The starting design is a 73-residue minibinder that lays its second and third helices across strands and loops of its target, a DUF2190 family protein.

Target sequence: MAKNYAQDGKTIPLVNSGATDIQSGDPVVVGKLIAVAITDIPAGDTGDGFTEGVFLLPKVSADAVTAGAQVYLKDGKIQTDETDAVAAGIAWEDAPANTTVVEVKINV

Starting binder: SEREREIRELLREFPRFERENRHRLPKSRRRALKKLVRERRKRFERIARENPGLSPRKIFRFHIAFIEGHFFQ

Modelled complex:
């Protein structure tokens, strides 16, 4: 283990600077990566988020997603369009149109 | 319906999971486990009802894995 090792990087602090609560399991943008909130984080509070793993995340209902596709996070939901969105990772399974969640391996 | 019965059975599995696993944590962390289990159960129920084409057991497994990843790795 290198002398400058600090941690595995599996979680990151999440500061909720917004006006609304972050709910457990919400995907949250942290610069160029996303994190998944572990617990509810009230407005003004700090919590923690996962940075690795496969998660069942909210999806834009109209979007159909194929397993292996690159997906993006915008306005708290996974979408197929990269415009003004943050790369979230890879869809881990198909998610048809009119479903509200998608499996994503995050930050890959 | 059969699906509704399955959802109700899985809702009961969340407190069972907490009871069966809290001994694996120091006492100082057990309240946090109970809180996360309660939050995941609530999210499970909402998602299962929003997605009638998805298996409730598959959704449940993701919520349990979420708890395990935080506390038990």
């Amino acid at each position: 283990m290198a002398k400058n090792y600090a941690q595995d990087g599996k979680t990151i602090p999440l500061v909720n600077s917004g006006a609304t609560d972050i709910q457990s399991g919400d995907p949250v943008v942290v610069g160029k990566l996303i994190a998944v909130a572990i617990t509810d984080i009230p407005a003004g509070d700090t919590g923690d988020g996962f940075t690795e793993g496969v998660f069942l995340l909210p999806k834009v209902s109209a979007d159909a997603v194929t397993a292996g596709a690159q997906v993006y996070l915008k306005d708290g939901k996974i979408q197929t369009d990269e415009t003004d969105a943050v790369a979230a990772g890879i869809a881990w399974e198909d998610a048809p149109a009119n479903t509200t969640v998608v499996e994503v391996k995050i930050n890959v | 319906s059969e699906r509704e019965r399955e959802i109700r059975e899985l809702l009961r599995e969340f407190p069972r999971f907490e009871r069966e696993n809290r001994h694996r944590l120091p006492k100082s962390r057990r309240r946090a486990l109970k809180k996360l289990v309660r939050e995941r159960r609530k999210r499970f129920e909402r998602i299962a009802r929003e997605n009638p084409g998805l298996s409730p057991r598959k959704i449940f497994r993701f919520h349990i894995a979420f708890i395990e990843g935080h506390f038990f790795q």

Along helix 2, the binder's R40 and R43 hydrogen-bond to target S24 and I47 rests on target V101, while E50 and the loop residue N51 bond to target T100. On helix 3, the binder's F66 covers a nonpolar patch formed by target G25, V36, I38, F50 and F55. All structures here are computed, and each verdict on binding comes from scoring a predicted interface, with nothing measured.

Trial 1 makes the binder changes E39D and K58V, and predicted affinity falls sharply. K58 had formed salt bridges with target E93 and E103, which valine cannot do, and aspartate retains the negative charge that lay near target D40. The variant cannot be placed reliably, so the missing lysine is only a plausible cause.

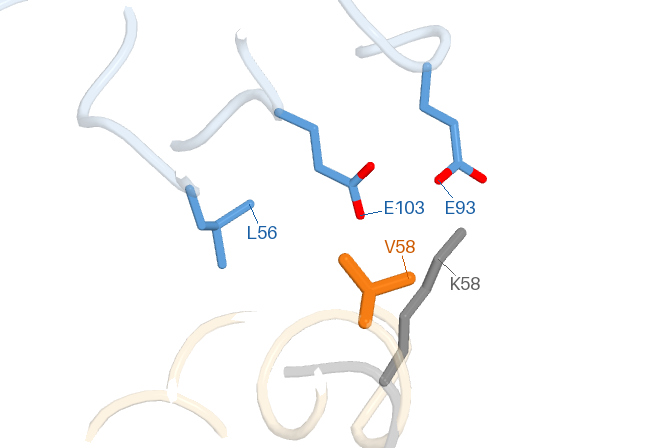
K58V beside target L56, E93 and E103, with the old side chain gray, the new one orange and target residues blue. In every panel, a dashed line is a polar contact in that particular model; only those that persist from model to model count as bonds in the text.

Trial 2, E50I with F62L, is inferior by the score. Isoleucine cannot repeat the hydrogen bond from E50 to target T100, and leucine offers less surface than the ring that lay on target V54, L56 and E103. Either could matter, but the new arrangement is uncertain.

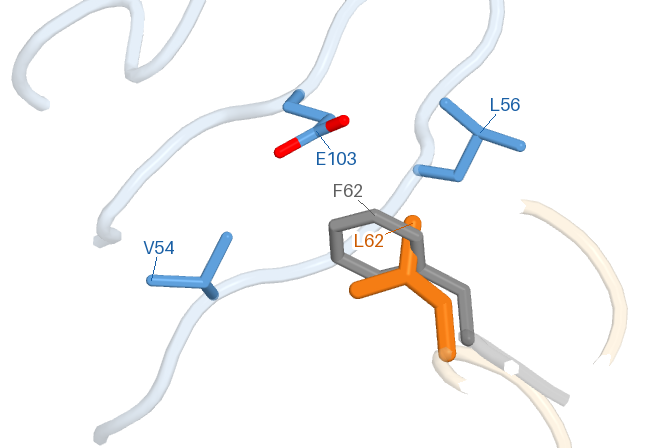
F62L with target V54, L56 and E103.

Trial 3 combines F62H and G69K, and predicted binding is stronger. Histidine gives up target V54 but stays against L56 and E103, adding a hydrogen bond to the latter. Where glycine only grazed target F50, lysine lies along target F50 and F55 and bonds to the backbone of target E52. Both changes may contribute, and both are kept.

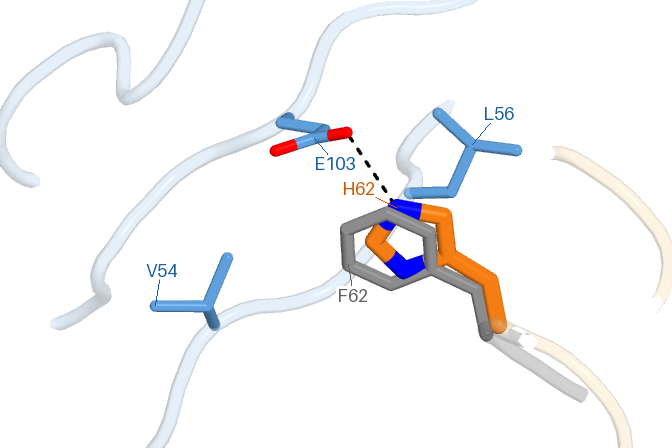
F62H with target V54, L56 and E103.

Trial 4, K58R with F66L, is predicted to destabilize the complex greatly relative to the best design so far. Arginine preserves the charge facing target E93, whereas leucine removes the ring from the nonpolar patch. That makes F66L the likelier cause, though there is no dependable structure to inspect.

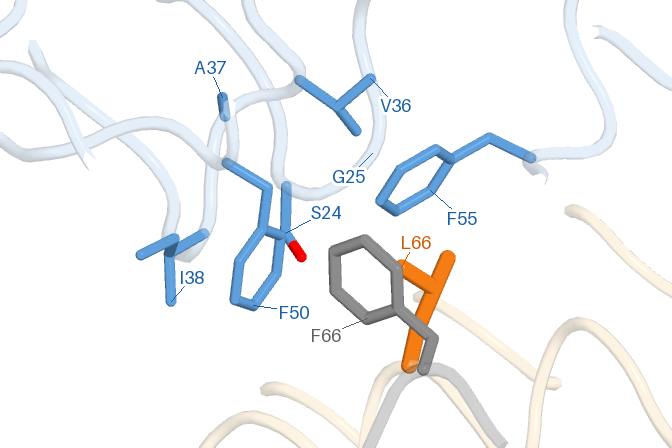
F66L among target G25, V36, I38, F50 and F55.

Trial 5 introduces L36Y and N51Y, and predicted binding is much weaker. L36 had only brushed the target, but N51 had bonded to both the backbone and side chain of target T100. A bulky tyrosine may be unable to match that geometry, although the variant's placement is too doubtful to tell.

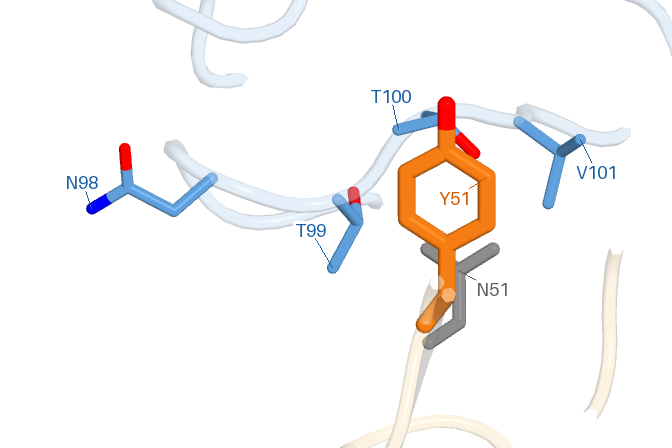
N51Y, overlaid on the earlier design's pose, near target T99, T100 and V101.

Trial 6 pairs L36M with F66L, and predicted affinity falls. Methionine remains at the margin of the interface. Of the patch that the phenylalanine covered, L66 reaches only target G25, and the binder's K69 also loses target F55. New contacts from binder I59 and H70 apparently fail to make up for the exposed patch.

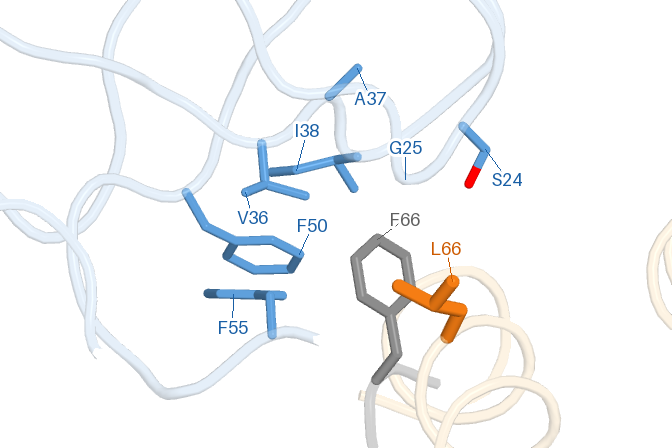
F66L and the surrounding target residues, including G25, V36, I38, F50 and F55.

Trial 7, R40Q with K58R, is predicted to improve binding greatly. Glutamine still bonds to target S24, though no longer to its backbone, and R58 maintains the salt bridge to target E93. Nearby, the binder's E39 gains a bond to the backbone of target D40, and R43 trades target Q23 for the backbone of target G25. A smaller residue at 40 may let its neighbors settle, but the two changes are not separated. Both carry forward, which also strengthens the case against F66L in trial 4.

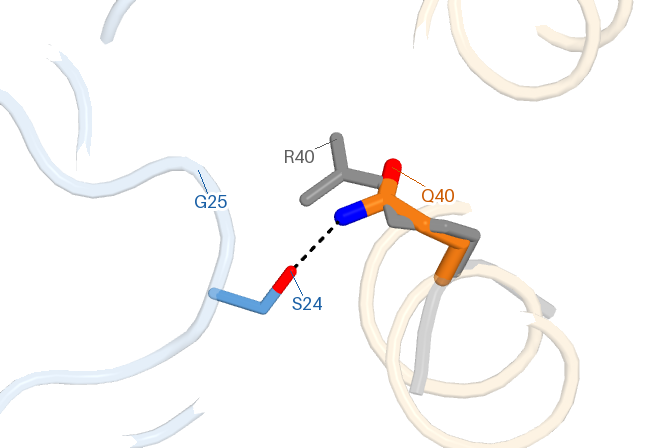
R40Q beside target S24 and G25.

Trial 8 brings K34R, H63G and I67V, and the result is superior by the score. None of these positions touches the target steadily, before or after, so their contacts do not explain the gain. Elsewhere, binder L36 settles on target T39, and R43 leaves target S24 and D26 for the backbone of target L56. All three changes are retained.

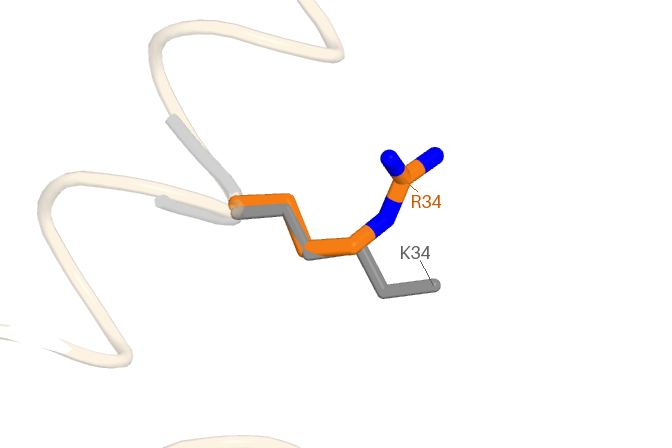
K34R, with no target residue near enough to draw.

With R43G and K69L in trial 9, predicted affinity falls steeply. Leucine preserves the lysine's packing on target F50 and F55. Glycine, however, forfeits the arginine's bonds to the backbone of target G25 and L56, and binder R46 loses its bond to target Q23. R43G is the stronger suspect, especially as glycine can also loosen a helix.

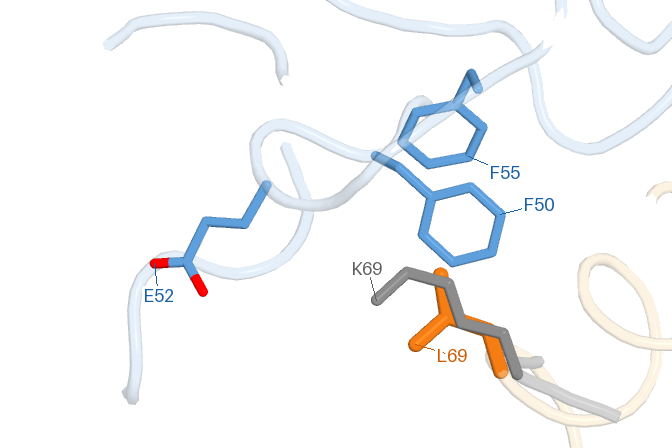
K69L with target F50, E52 and F55.

Trial 10, comprising E39Y, I47W and N51Q, is predicted to impair binding. Tryptophan extends the contact at target V101 to L56, L57 and P58. Yet Y39 loses the backbone bond to target D40, Q51 loses the one to target T100, and binder E50 releases that threonine too. The wider packing seems not to repay the lost hydrogen bonds.

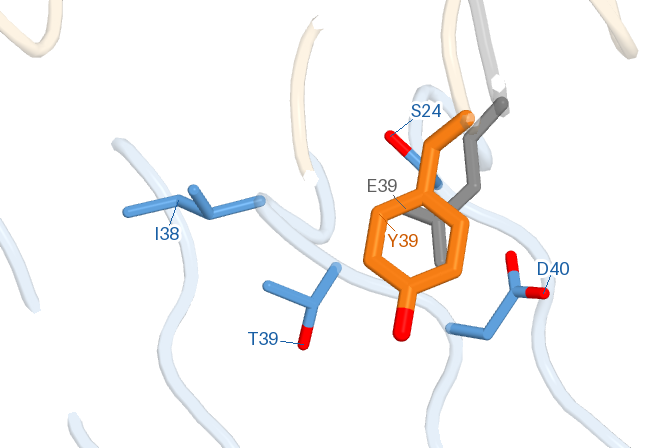
E39Y with target S24, I38, T39 and D40.

Trial 11 makes E39Q and Q40F, and predicted binding is weaker. Q39 bonds to target D40 without charge repulsion, but F40 cannot bond to target S24 and scarcely meets the surface. Binder R43 also shifts from the backbone of target G25 and L56 back to that of S24. These losses may outweigh any relief from removing the charge.

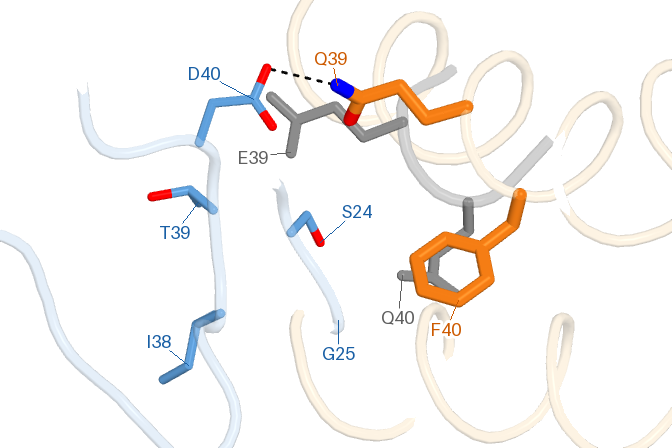
E39Q and Q40F near target S24, G25, T39 and D40.

Trial 12, R43S with H62R, is far inferior by the score. Serine is probably too short to reach the target backbone as R43 did, and arginine may fit poorly where histidine sat against target L56 and E103, despite its complementary charge. No trustworthy pose emerges to check either idea.

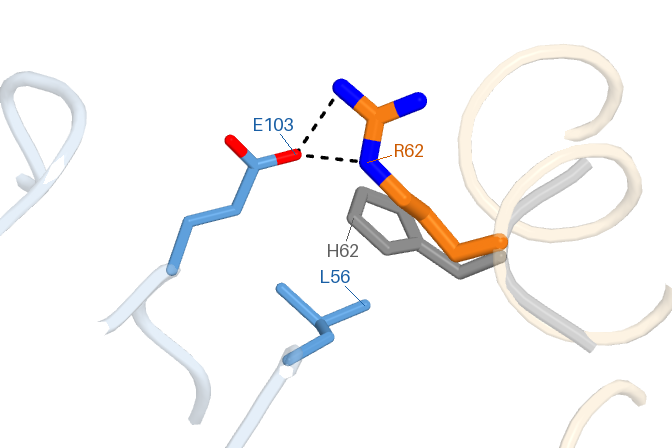
H62R beside target L56 and E103.

Trial 13 applies E39D, Q40M and K69I, and predicted binding is far weaker. Aspartate keeps a like charge near target D40 while losing the glutamate's packing and backbone bond. Methionine touches target S24 without a hydrogen bond, and isoleucine reaches target F50 but misses F55. The losses probably add up.

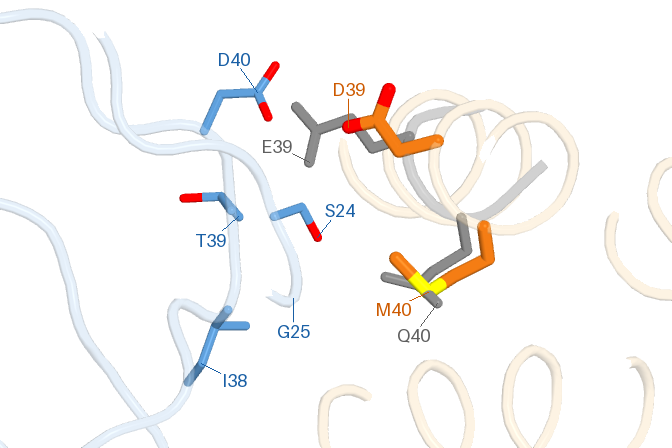
E39D and Q40M near target S24, G25, T39 and D40.

In trial 14, H62Y and F66I leave predicted affinity essentially unchanged. Tyrosine keeps the bond to target E103 and spreads onto V54 and F55, while isoleucine retains only target F55 from the nonpolar patch. A gain at 62 may offset a loss at 66, though neither is tested alone. The best design so far keeps H62 and F66.

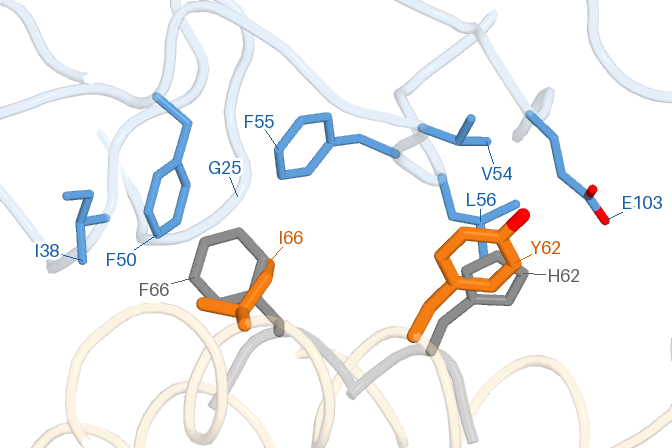
H62Y and F66I with target I38, F50, V54, F55, L56 and E103.

Trial 15, with L36Y, E39L and E50K, is predicted to destabilize the complex severely. Tyrosine gains a bond to the backbone of target I38, but leucine gives up target D40 and lysine abandons target T100. Binder R43 again slips from target G25 and L56, and I47 leaves target V101. The cost thus appears to be spread along helix 2.

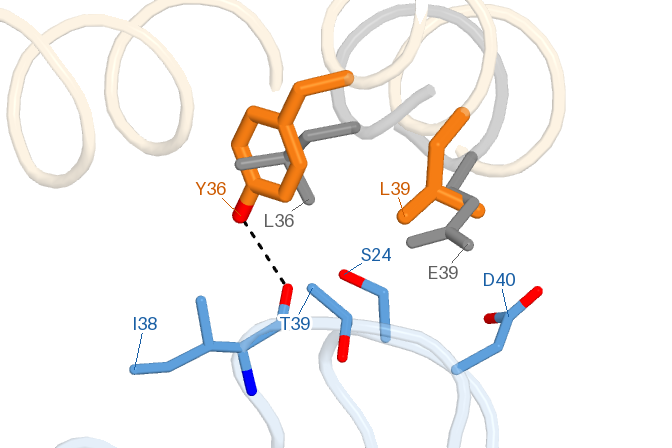
L36Y and E39L with target S24, I38, T39 and D40.

Trial 16 introduces R43Y and N51D, and predicted affinity falls a long way. Tyrosine bonds to the backbone of target L56 but not that of G25. Aspartate preserves the bonds to target T100, yet neighboring binder E50 loses its own, perhaps because the adjacent acids repel. These modest differences only partly explain so large a drop.

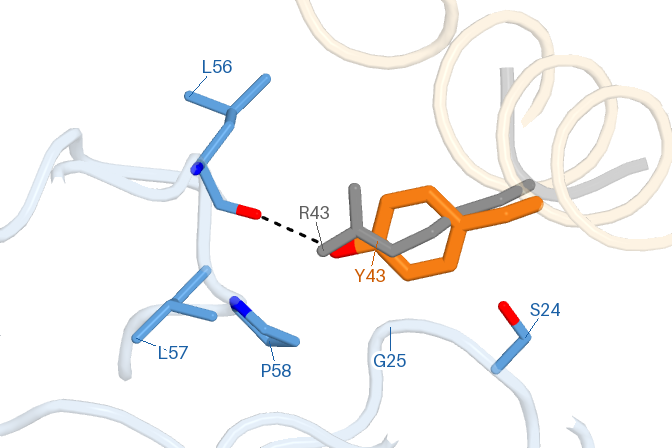
R43Y among target S24, G25, L56, L57 and P58.

Trial 17, E39Q with A65R, is predicted to stabilize the complex. Glutamine keeps the backbone bond to target D40 and replaces charge repulsion with a hydrogen bond to its side chain. Position 65 makes no lasting contact either way, so E39Q is the likelier source of the gain, though an indirect effect of A65R remains possible. This also points to Q40F as the liability in trial 11. Both E39Q and A65R are kept.

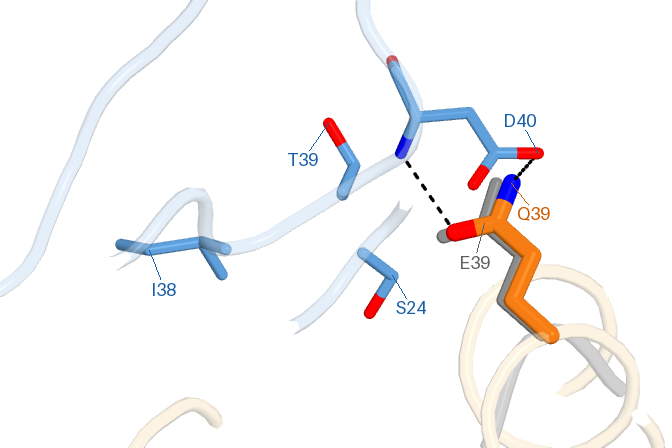
E39Q with target S24, I38, T39 and D40.

The design from trial 17 is the best overall, with a confidently modelled interface and far stronger predicted binding than the start. It carries K34R, E39Q, R40Q, K58R, F62H, H63G, A65R, I67V and G69K.

Final binder: SEREREIRELLREFPRFERENRHRLPKSRRRALRKLVRQQRKRFERIARENPGLSPRRIFRHGIRFVEKHFFQ

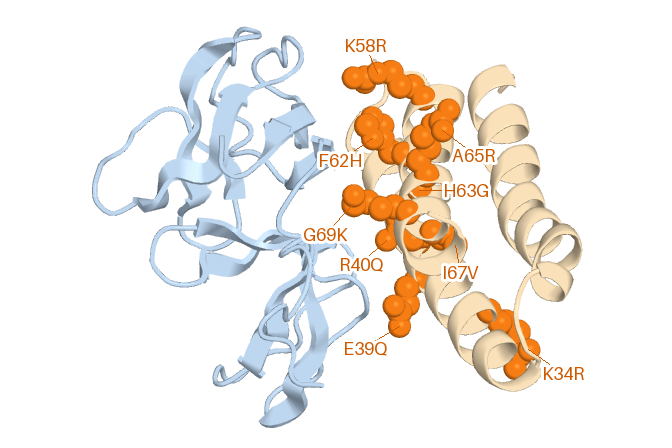
The final complex, with the target pale blue, the binder pale orange and side chains that differ from the start as orange spheres.

Although the changes always came in groups, the predictions suggest a division of labor between the helices. On helix 2 and the loop after it, they favor hydrogen-bonding side chains: glutamine at 39 for target D40, glutamine at 40 for target S24, arginine at 43 for the backbone of target G25 and L56, and E50 and N51 for target T100. Between these, nonpolar I47 rests on target V101.

On helix 3, they favor phenylalanine at 66 to cover the nonpolar patch, a positive charge at 58 for target E93 and E103, a ring at 62 that can hydrogen-bond to target E103, and a side chain at 69 long enough to span target F50 and F55. They argue against an acid facing target D40, a smaller aliphatic residue at 66, shortening R43, and trading the hydrogen bonds of helix 2 for hydrophobic bulk.